Substitutions in a minibinder against a Bradyrhizobium esterase

The target is a PHB depolymerase family esterase from Bradyrhizobium sp.

Target sequence: MELPVSLAENVDYLKRLRELSGFAGFGERARTLRPPRSPLKETEQFGANPGELKMLSYVPTNRQPSPALVVVLHGCGQTAAGYDLGAGWSTLARHYGFALLMPEQTRANNVSTCFNWFRPDDVARDHGEAGSIRQMIARMVADYHIDKRRIFITGLSAGGAMTAAMLANYPELFAAGAIIAGLPFGVA

Starting binder sequence: MRYRIRIGDEEREFDLDSAPVTLVFRSGDTLIILVFRPGVPVEPEEVIILLRAAGIRREDIEVEEI

The two are predicted to dock like this:
């Protein structure tokens, strides 16, 4: 069976897997109709959290003793759990054995739940949202013995812009990053 | 450390020895920017994982150390 290779194919594939795994039995009540939930867990205390972000993570039990870390920044209008389910990040983490960190923006900080990449106080090294994300990374490294040479970051749309800010502000931290901007850049 | 990356019809070869590497790819309506830290090797599979989760089809990705 060929694995899906696009975001749309990944989302559709994962939705089918959820439907198959979640609806095996007859007699399930309508009030309990829920899609499979993201396995992300929230850590409430991880530092000063100057950007007031939520820290959500998933660390598979089959991980290496010193696993890699992938930091994933969602786009506007998304939650960490929604982006995980839509793109299959926790499924990939389980399959490949890496630790997954998904910082989450709140409506209190940005009504569209965009990372505030355009605000100097949120992108400066050790301040605001950039500072919060850095603290989350430090917490993951401490808790799971992350291989510090294998920390990666990626983000979509506004999360992509914040990814760029993190790569610029912490060049010593990340082995690589992927910035994904899905709309009108391809029209040129 | 030398690498070759192909996304769709665009291919780049590059070296991670001494300078940061930024590569820009277009795949349909998606702009993909890869940034690599100099002197730090990456496994091709790690790069593939980032790209696949971003929605790039596996058949459109080739990453190899050369």
């Amino acid at each position: 069976m060929e694995l899906p290779v696009s975001l749309a194919e990944n989302v559709d594939y994962l939705k089918r897997l959820r439907e198959l795994s979640g609806f095996a039995g007859f007699g399930e009540r309508a009030r309990t109709l829920r899609p499979p939930r993201s396995p992300l867990k929230e850590t409430e205390q991880f530092g000063a959290n100057p950007g007031e972000l939520k820290m959500l993570s998933y660390v598979p039990t089959n991980r290496q003793p010193s696993p890699a870390l992938v930091v994933v920044l969602h786009g506007c209008g998304q939650t960490a759990a929604g982006y995980d389910l839509g793109a299959g990040w926790s499924t990939l983490a389980r399959h490949y054995g890496f630790a997954l960190l998904m910082p989450e923006q709140t409506r209190a900080n940005n009504v569209s739940t965009c990372f505030n990449w355009f605000r100097p106080d949120d992108v400066a090294r050790d301040h605001g949202e950039a500072g919060s994300i850095r603290q989350m990374i430090a917490r993951m490294v401490a808790d799971y013995h992350i291989d510090k040479r294998r920390i990666f970051i990626t983000g979509l749309s506004a999360g992509g812009a914040m990814t760029a800010a993190m790569l610029a502000n912490y060049p010593e931290l990340f082995a690589a990053g992927a910035i994904i901007a899905g709309l009108p850049f391809g029209v040129a | 450390m030398r690498y070759r990356i192909r996304i769709g019809d665009e291919e780049r070869e590059f070296d991670l020895d001494s300078a940061p590497v930024t590569l820009v790819f277009r795949s349909g309506d998606t702009l993909i920017i890869l940034v690599f830290r100099p002197g730090v090797p990456v496994e091709p599979e790690e790069v593939i994982i980032l790209l696949r989760a971003a929605g790039i089809r596996r058949e459109d990705i080739e990453v190899e150390e050369i």

All structures and outcomes described here are computed predictions, and none has been measured experimentally.

In step 1, the substitution F36W is predicted to weaken binding greatly. Phe36, on the binder's fourth strand, rests against target Ala176, whereas the tryptophan variant cannot be placed reliably on the target. The larger ring may not fit this site. The starting design remains the reference, the best design so far and the basis of the next step.

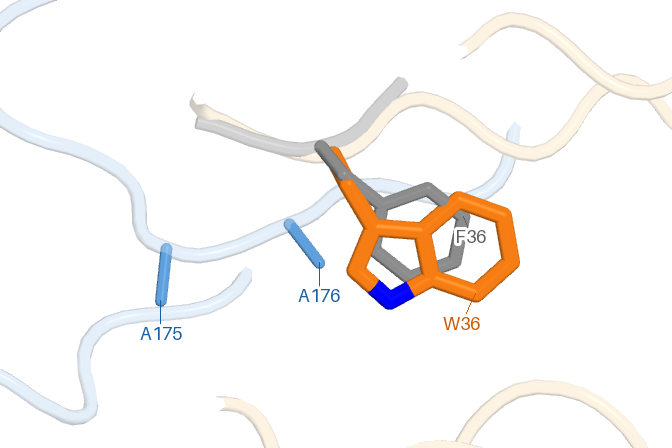
F36W beside target Ala175 and Ala176, with the old side chain in gray, the new one in orange and target residues in blue. Dashes in these pictures mark polar contacts in a single prediction; only those that persist from model to model count as bonds in the text.

Step 2, R57Q, is far inferior by the score. Arg57, in a binder loop, has no stable target contact, and glutamine only grazes target Val11. The binder shifts, separating its Ile32 from target Ile180 and its Leu50 from target Thr154. The local contacts do not explain this movement.

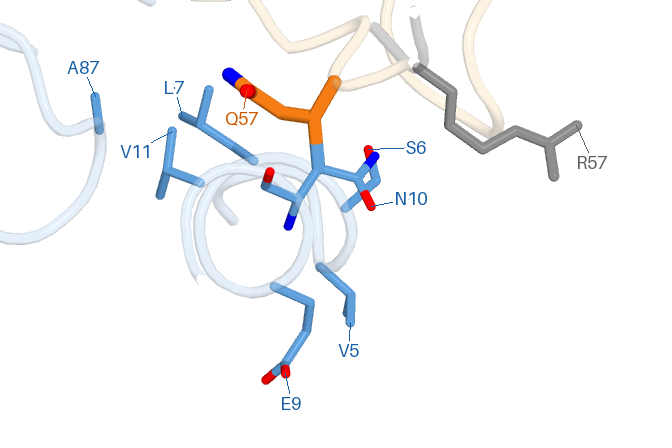
R57Q with nearby target residues, including Glu9, Asn10 and Val11.

Step 3 combines I49A and I56L and is predicted to diminish binding sharply. Ile49, on the binder's helix, lies against target Tyr96 and Phe98, but alanine reaches only Tyr96. Binder loop position 56 makes no lasting contact with either side chain. Reduced hydrophobic coverage of the aromatic pair is a plausible cause, although the substitutions are not tested separately.

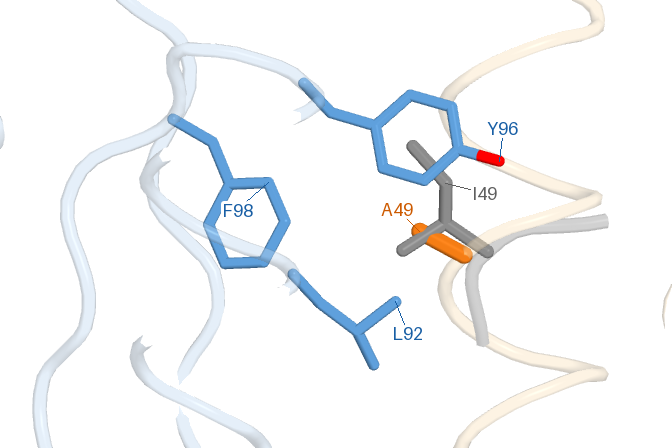
I49A with target Leu92, Tyr96 and Phe98.

In step 4, E10Q and R52H together are predicted to boost binding. On the binder's helix, Arg52 only brushes target Tyr96, while histidine settles against target Leu92. Position 10, on the binder's second strand, has no persistent contact before or after, and binder Ile32 loses target Ile180. A compact ring may suit this hydrophobic surface better than a long, charged chain, but the gain belongs to the pair. Both substitutions enter the reference.

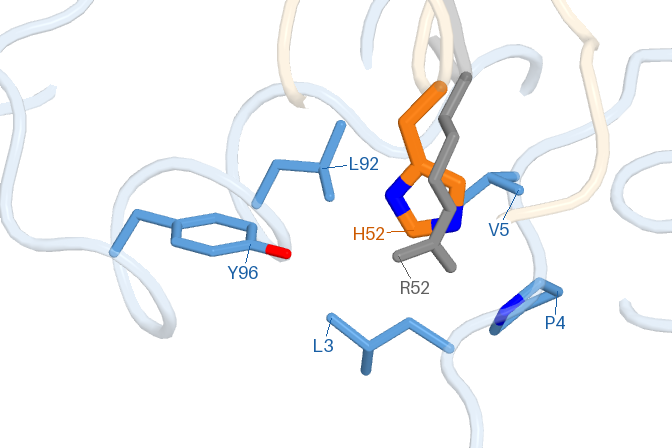
R52H with target Leu92, Tyr96 and the segment from Leu3 to Val5.

Step 5, V35M with A53L, gives a design far inferior by the score. On the binder's fourth strand, methionine keeps valine's contact with target Leu167 and its backbone hydrogen bond to target Gly177. On the helix, Ala53 touches only target Trp89, whereas leucine also reaches Val70, Leu92 and Phe98. However, the binder moves, and its Glu45 and Leu50 lose target Tyr96 and Thr154, respectively. The added bulk may gain local contacts at the expense of the overall fit.

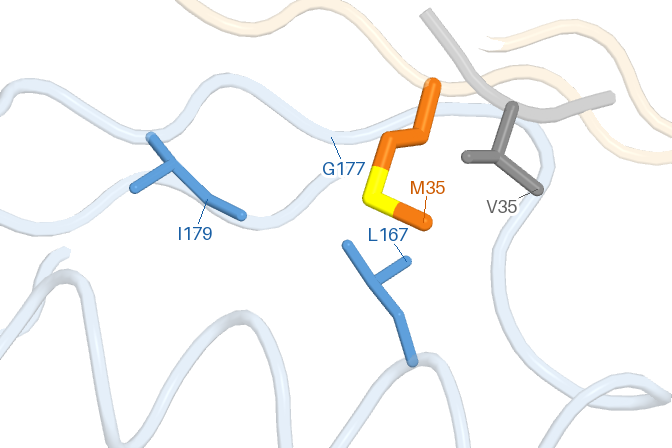
V35M with target Leu167, Gly177 and Ile179.

Step 6 introduces I33T and E45S, which are predicted to strengthen binding. On the binder's fourth strand, Thr33 retains isoleucine's packing and backbone hydrogen bond with target Ile179. On the helix, Ser45 only skims target Tyr96, against which glutamate packs. A backbone hydrogen bond also appears between binder Asp29 and target Leu183. Longer strand pairing might help, though the same bond appears in the unfavorable step 5, and neither substitution can be credited alone. Both are carried forward.

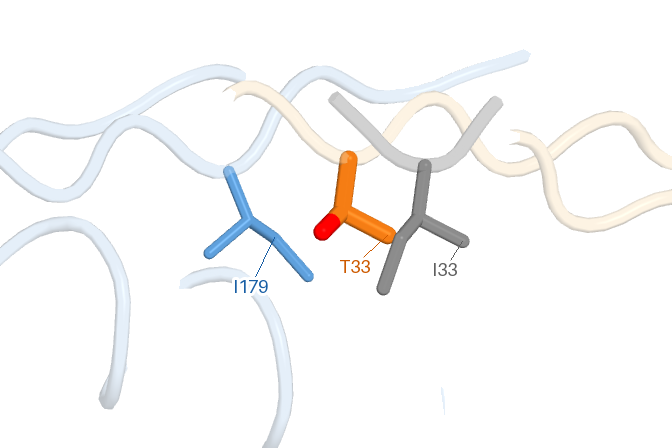
I33T beside target Ile179.

In step 7, I49Y and A54I are predicted to weaken binding substantially. Both lie on the binder's helix. In the reference, Ile49 contacts target Trp89, Tyr96 and Phe98, and tyrosine gives up Trp89. Ile54 adds target Trp89 to alanine's contact with target Ile180. The binder is displaced, its Val40 leaving target Ala175 and its Leu50 leaving target Thr154, which suggests that this helix face lacks room for both enlargements.

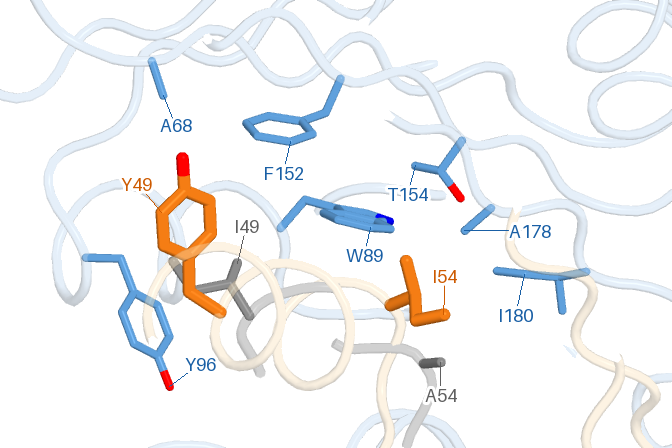
I49Y and A54I among target residues including Trp89, Tyr96, Phe152 and Ile180.

Step 8 pairs L31V with A54L and is much inferior by the score. Binder strand position 31 keeps its backbone hydrogen bond to target Ala181, and helix position 54 still meets target Ile180. The binder nevertheless shifts, parting its Val40 from target Ala175 and its Leu50 from target Ala178. With step 7, this hints that position 54 should stay small, although neither step isolates it.

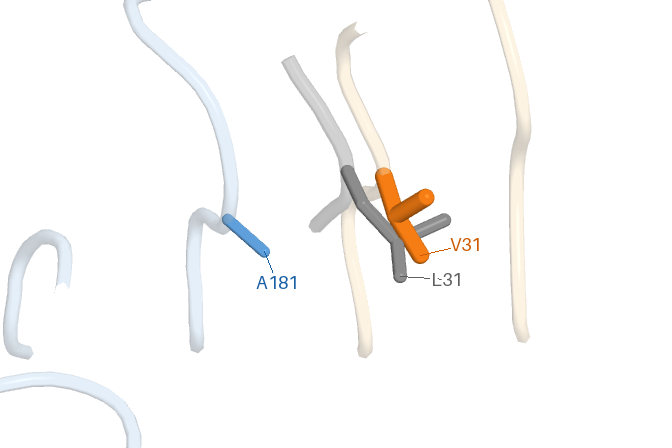
L31V beside target Ala181, with the old binder superimposed on the new pose.

Step 9, T30L, is superior by the score. On the binder's fourth strand, Thr30 makes only glancing contact with target Ile180, Ala181 and Gly182, while leucine packs against Ile180. The binder resettles: its Ser45 meets target Tyr96, its Ile49 reaches target Val70, and its Leu50 backbone hydrogen bonds to target Thr154. Binder Val40 and Ala53 lose target Ala175 and Trp89, respectively. A nonpolar side chain probably suits the surroundings of Ile180 better than a hydroxyl does. This design becomes the reference.

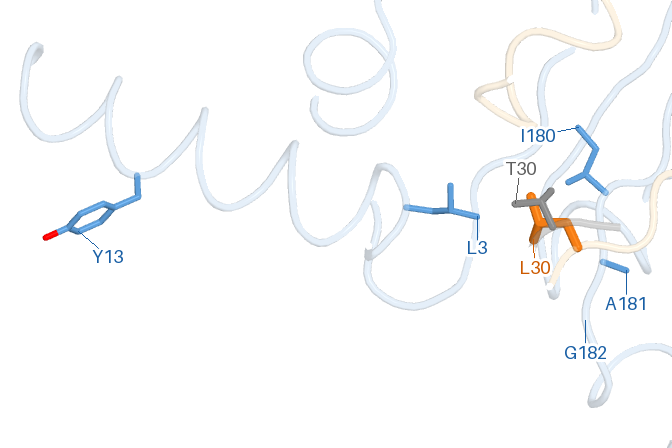
T30L with target residues including Ile180, Ala181 and Gly182.

In step 10, L50N and H52Q are predicted to diminish binding greatly. On the binder's helix, Leu50 nestles among target Phe152, Thr154, Ala176 and Gly177, whereas asparagine makes only marginal contacts. Binder His52 now lies against target Trp89 and Leu92 and hydrogen bonds to the backbone of target Ala87; glutamine merely brushes target Tyr96. The binder also shifts. Polar amides appear to be poor replacements on this largely hydrophobic face, though their separate costs are unknown.

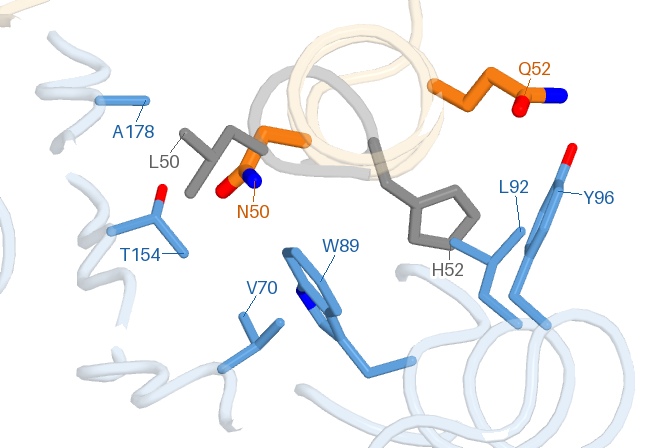
L50N and H52Q with target residues including Trp89, Leu92, Tyr96 and Thr154, the old binder overlaid on the new pose.

Step 11, V35N with I49Y, is inferior by the score. Binder Asn35 preserves the backbone bond to target Gly177 but loses valine's hydrophobic contact with target Leu167. Binder Tyr49 keeps target Val70, Tyr96 and Phe98 but loses Leu92. Elsewhere, binder Ile48 and Arg58 gain contacts with target Tyr96, while binder Arg37 and Leu50 stop packing against target Glu172 and Thr154, respectively. Lost nonpolar packing at either substituted site could account for the decline.

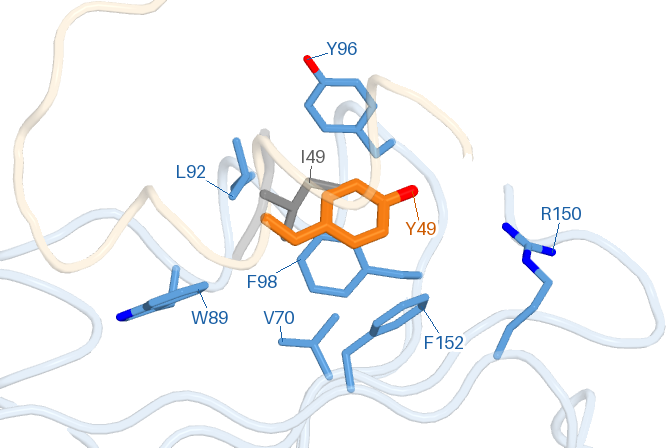
I49Y among target residues including Val70, Leu92, Tyr96 and Phe98.

In step 12, L30A leaves predicted binding essentially unchanged. Binder Leu30 packs against target Ile180, while alanine only grazes Ile180, Ala181 and Leu183. The benefit in step 9 may therefore owe more to removing threonine than to leucine's own packing. The reference keeps Leu30.

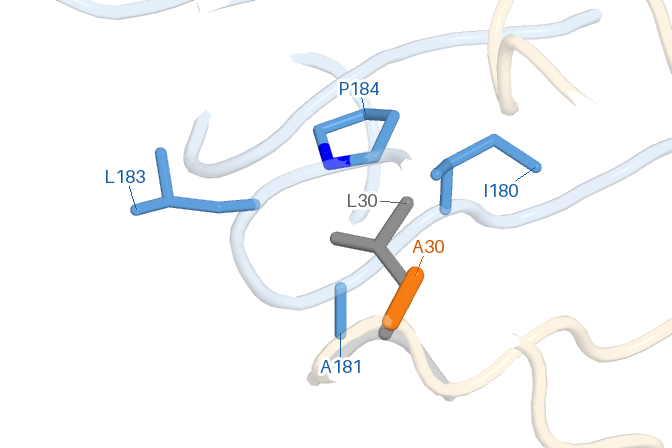
L30A with target Ile180, Ala181, Leu183 and Pro184, the old binder superimposed on the new pose.

Step 13, T33W with E46Y, is about level with the reference by the score. Binder Trp33 maintains threonine's packing and backbone bond with target Ile179. On the helix, Tyr46 gives up glutamate's salt bridge to target Arg150, keeps target Phe152 and adds Ala68, Val70 and Phe98. Binder Glu43 now pairs with Arg150, which, with the added packing, may offset the loss. Neither substitution is retained.

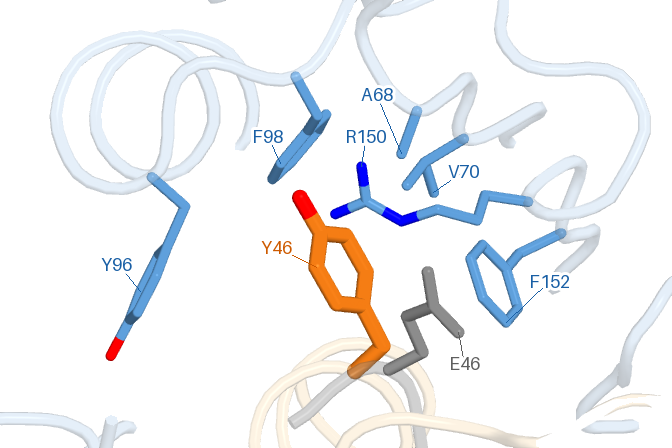
E46Y with target residues including Ala68, Phe98, Arg150 and Phe152.

In step 14, F36I and H52Y are predicted to weaken binding severely. Binder Ile36 scarcely reaches target Ala176, on which phenylalanine rests, and nearby binder Leu34 loses target Ala178. Binder Tyr52 keeps target Leu92 but lacks histidine's contact with Trp89 and hydrogen bond to Ala87. Either substitution could be responsible, though together with step 1 the result suggests that position 36 needs phenylalanine's particular shape.

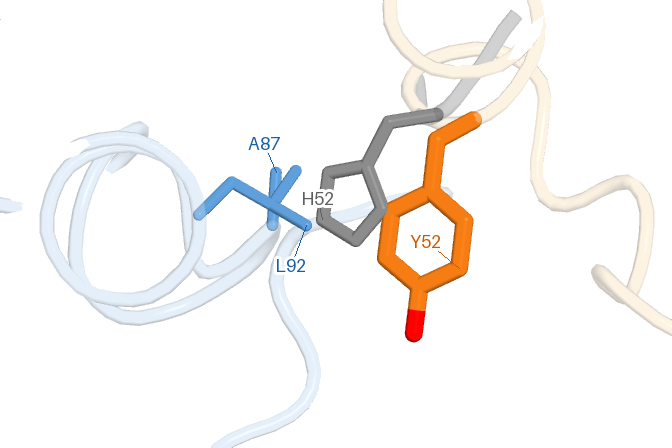
H52Y with target Ala87 and Leu92, the old binder overlaid on the new pose.

Step 15, T33L, is far inferior by the score. Like threonine, binder Leu33 packs and forms a backbone bond with target Ile179, yet binder Leu30, Ser45 and Ile49 lose target Ile180, Tyr96 and Val70, respectively. Threonine's β-branching favors a strand and might matter here. However, the larger tryptophan also lacks that branch and is tolerated alongside E46Y, so neither size nor branching fully explains the result.

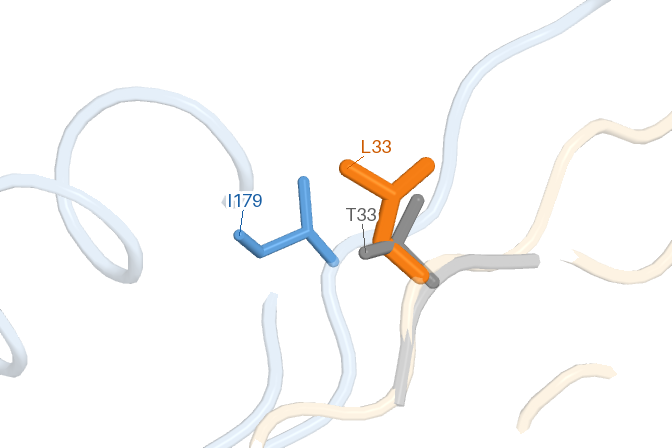
T33L beside target Ile179, with the old binder superimposed on the new pose.

The best design overall is that of step 9, carrying E10Q, T30L, I33T, E45S and R52H. It is far superior to the starting design by the score, and its interface is predicted with confidence.

Final binder sequence: MRYRIRIGDQEREFDLDSAPVTLVFRSGDLLITLVFRPGVPVEPSEVIILLHAAGIRREDIEVEEI

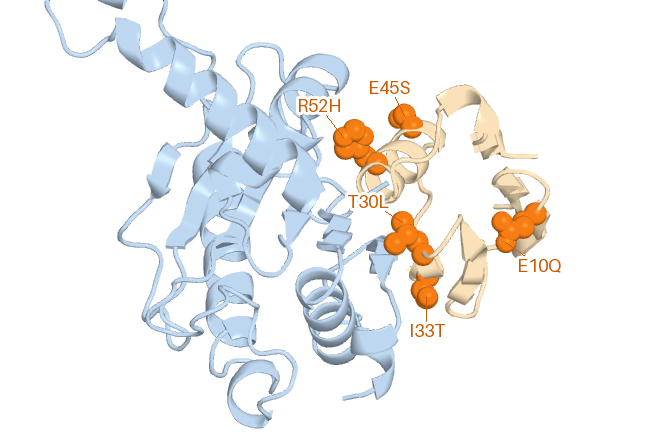
The final complex, with the target in pale blue, the binder in pale orange and side chains that differ from the start as orange spheres.

Against this target, the predictions favor a binder that pairs one strand with the target's backbone and lays a helix over the neighboring hydrophobic surface. Binder residues 31, 33, 35 and 37 form backbone hydrogen bonds with target Ala181, Ile179, Gly177 and Ala175, respectively. Along that strand, the preferred side chains are nonpolar leucine or alanine at position 30, threonine at 33, hydrophobic valine at 35 against target Leu167, and phenylalanine at 36 against target Ala176.

On the binder's helix, the predictions favor aliphatic Ile49 against target Tyr96 and Phe98, Leu50 against target Phe152 and Thr154, and His52, which combines packing on target Trp89 and Leu92 with a hydrogen bond. Positions 45, 53 and 54 are small in the best design, and an acidic residue at 46, or possibly 43, meets target Arg150. Substitutions to avoid on direct evidence are T33L, F36W and R57Q, even though Arg57 has no stable target contact in the starting design. The paired substitutions argue more tentatively against polar amides at 35 and 50, isoleucine at 36, alanine or tyrosine at 49, glutamine or tyrosine at 52, and added bulk at 53 and 54.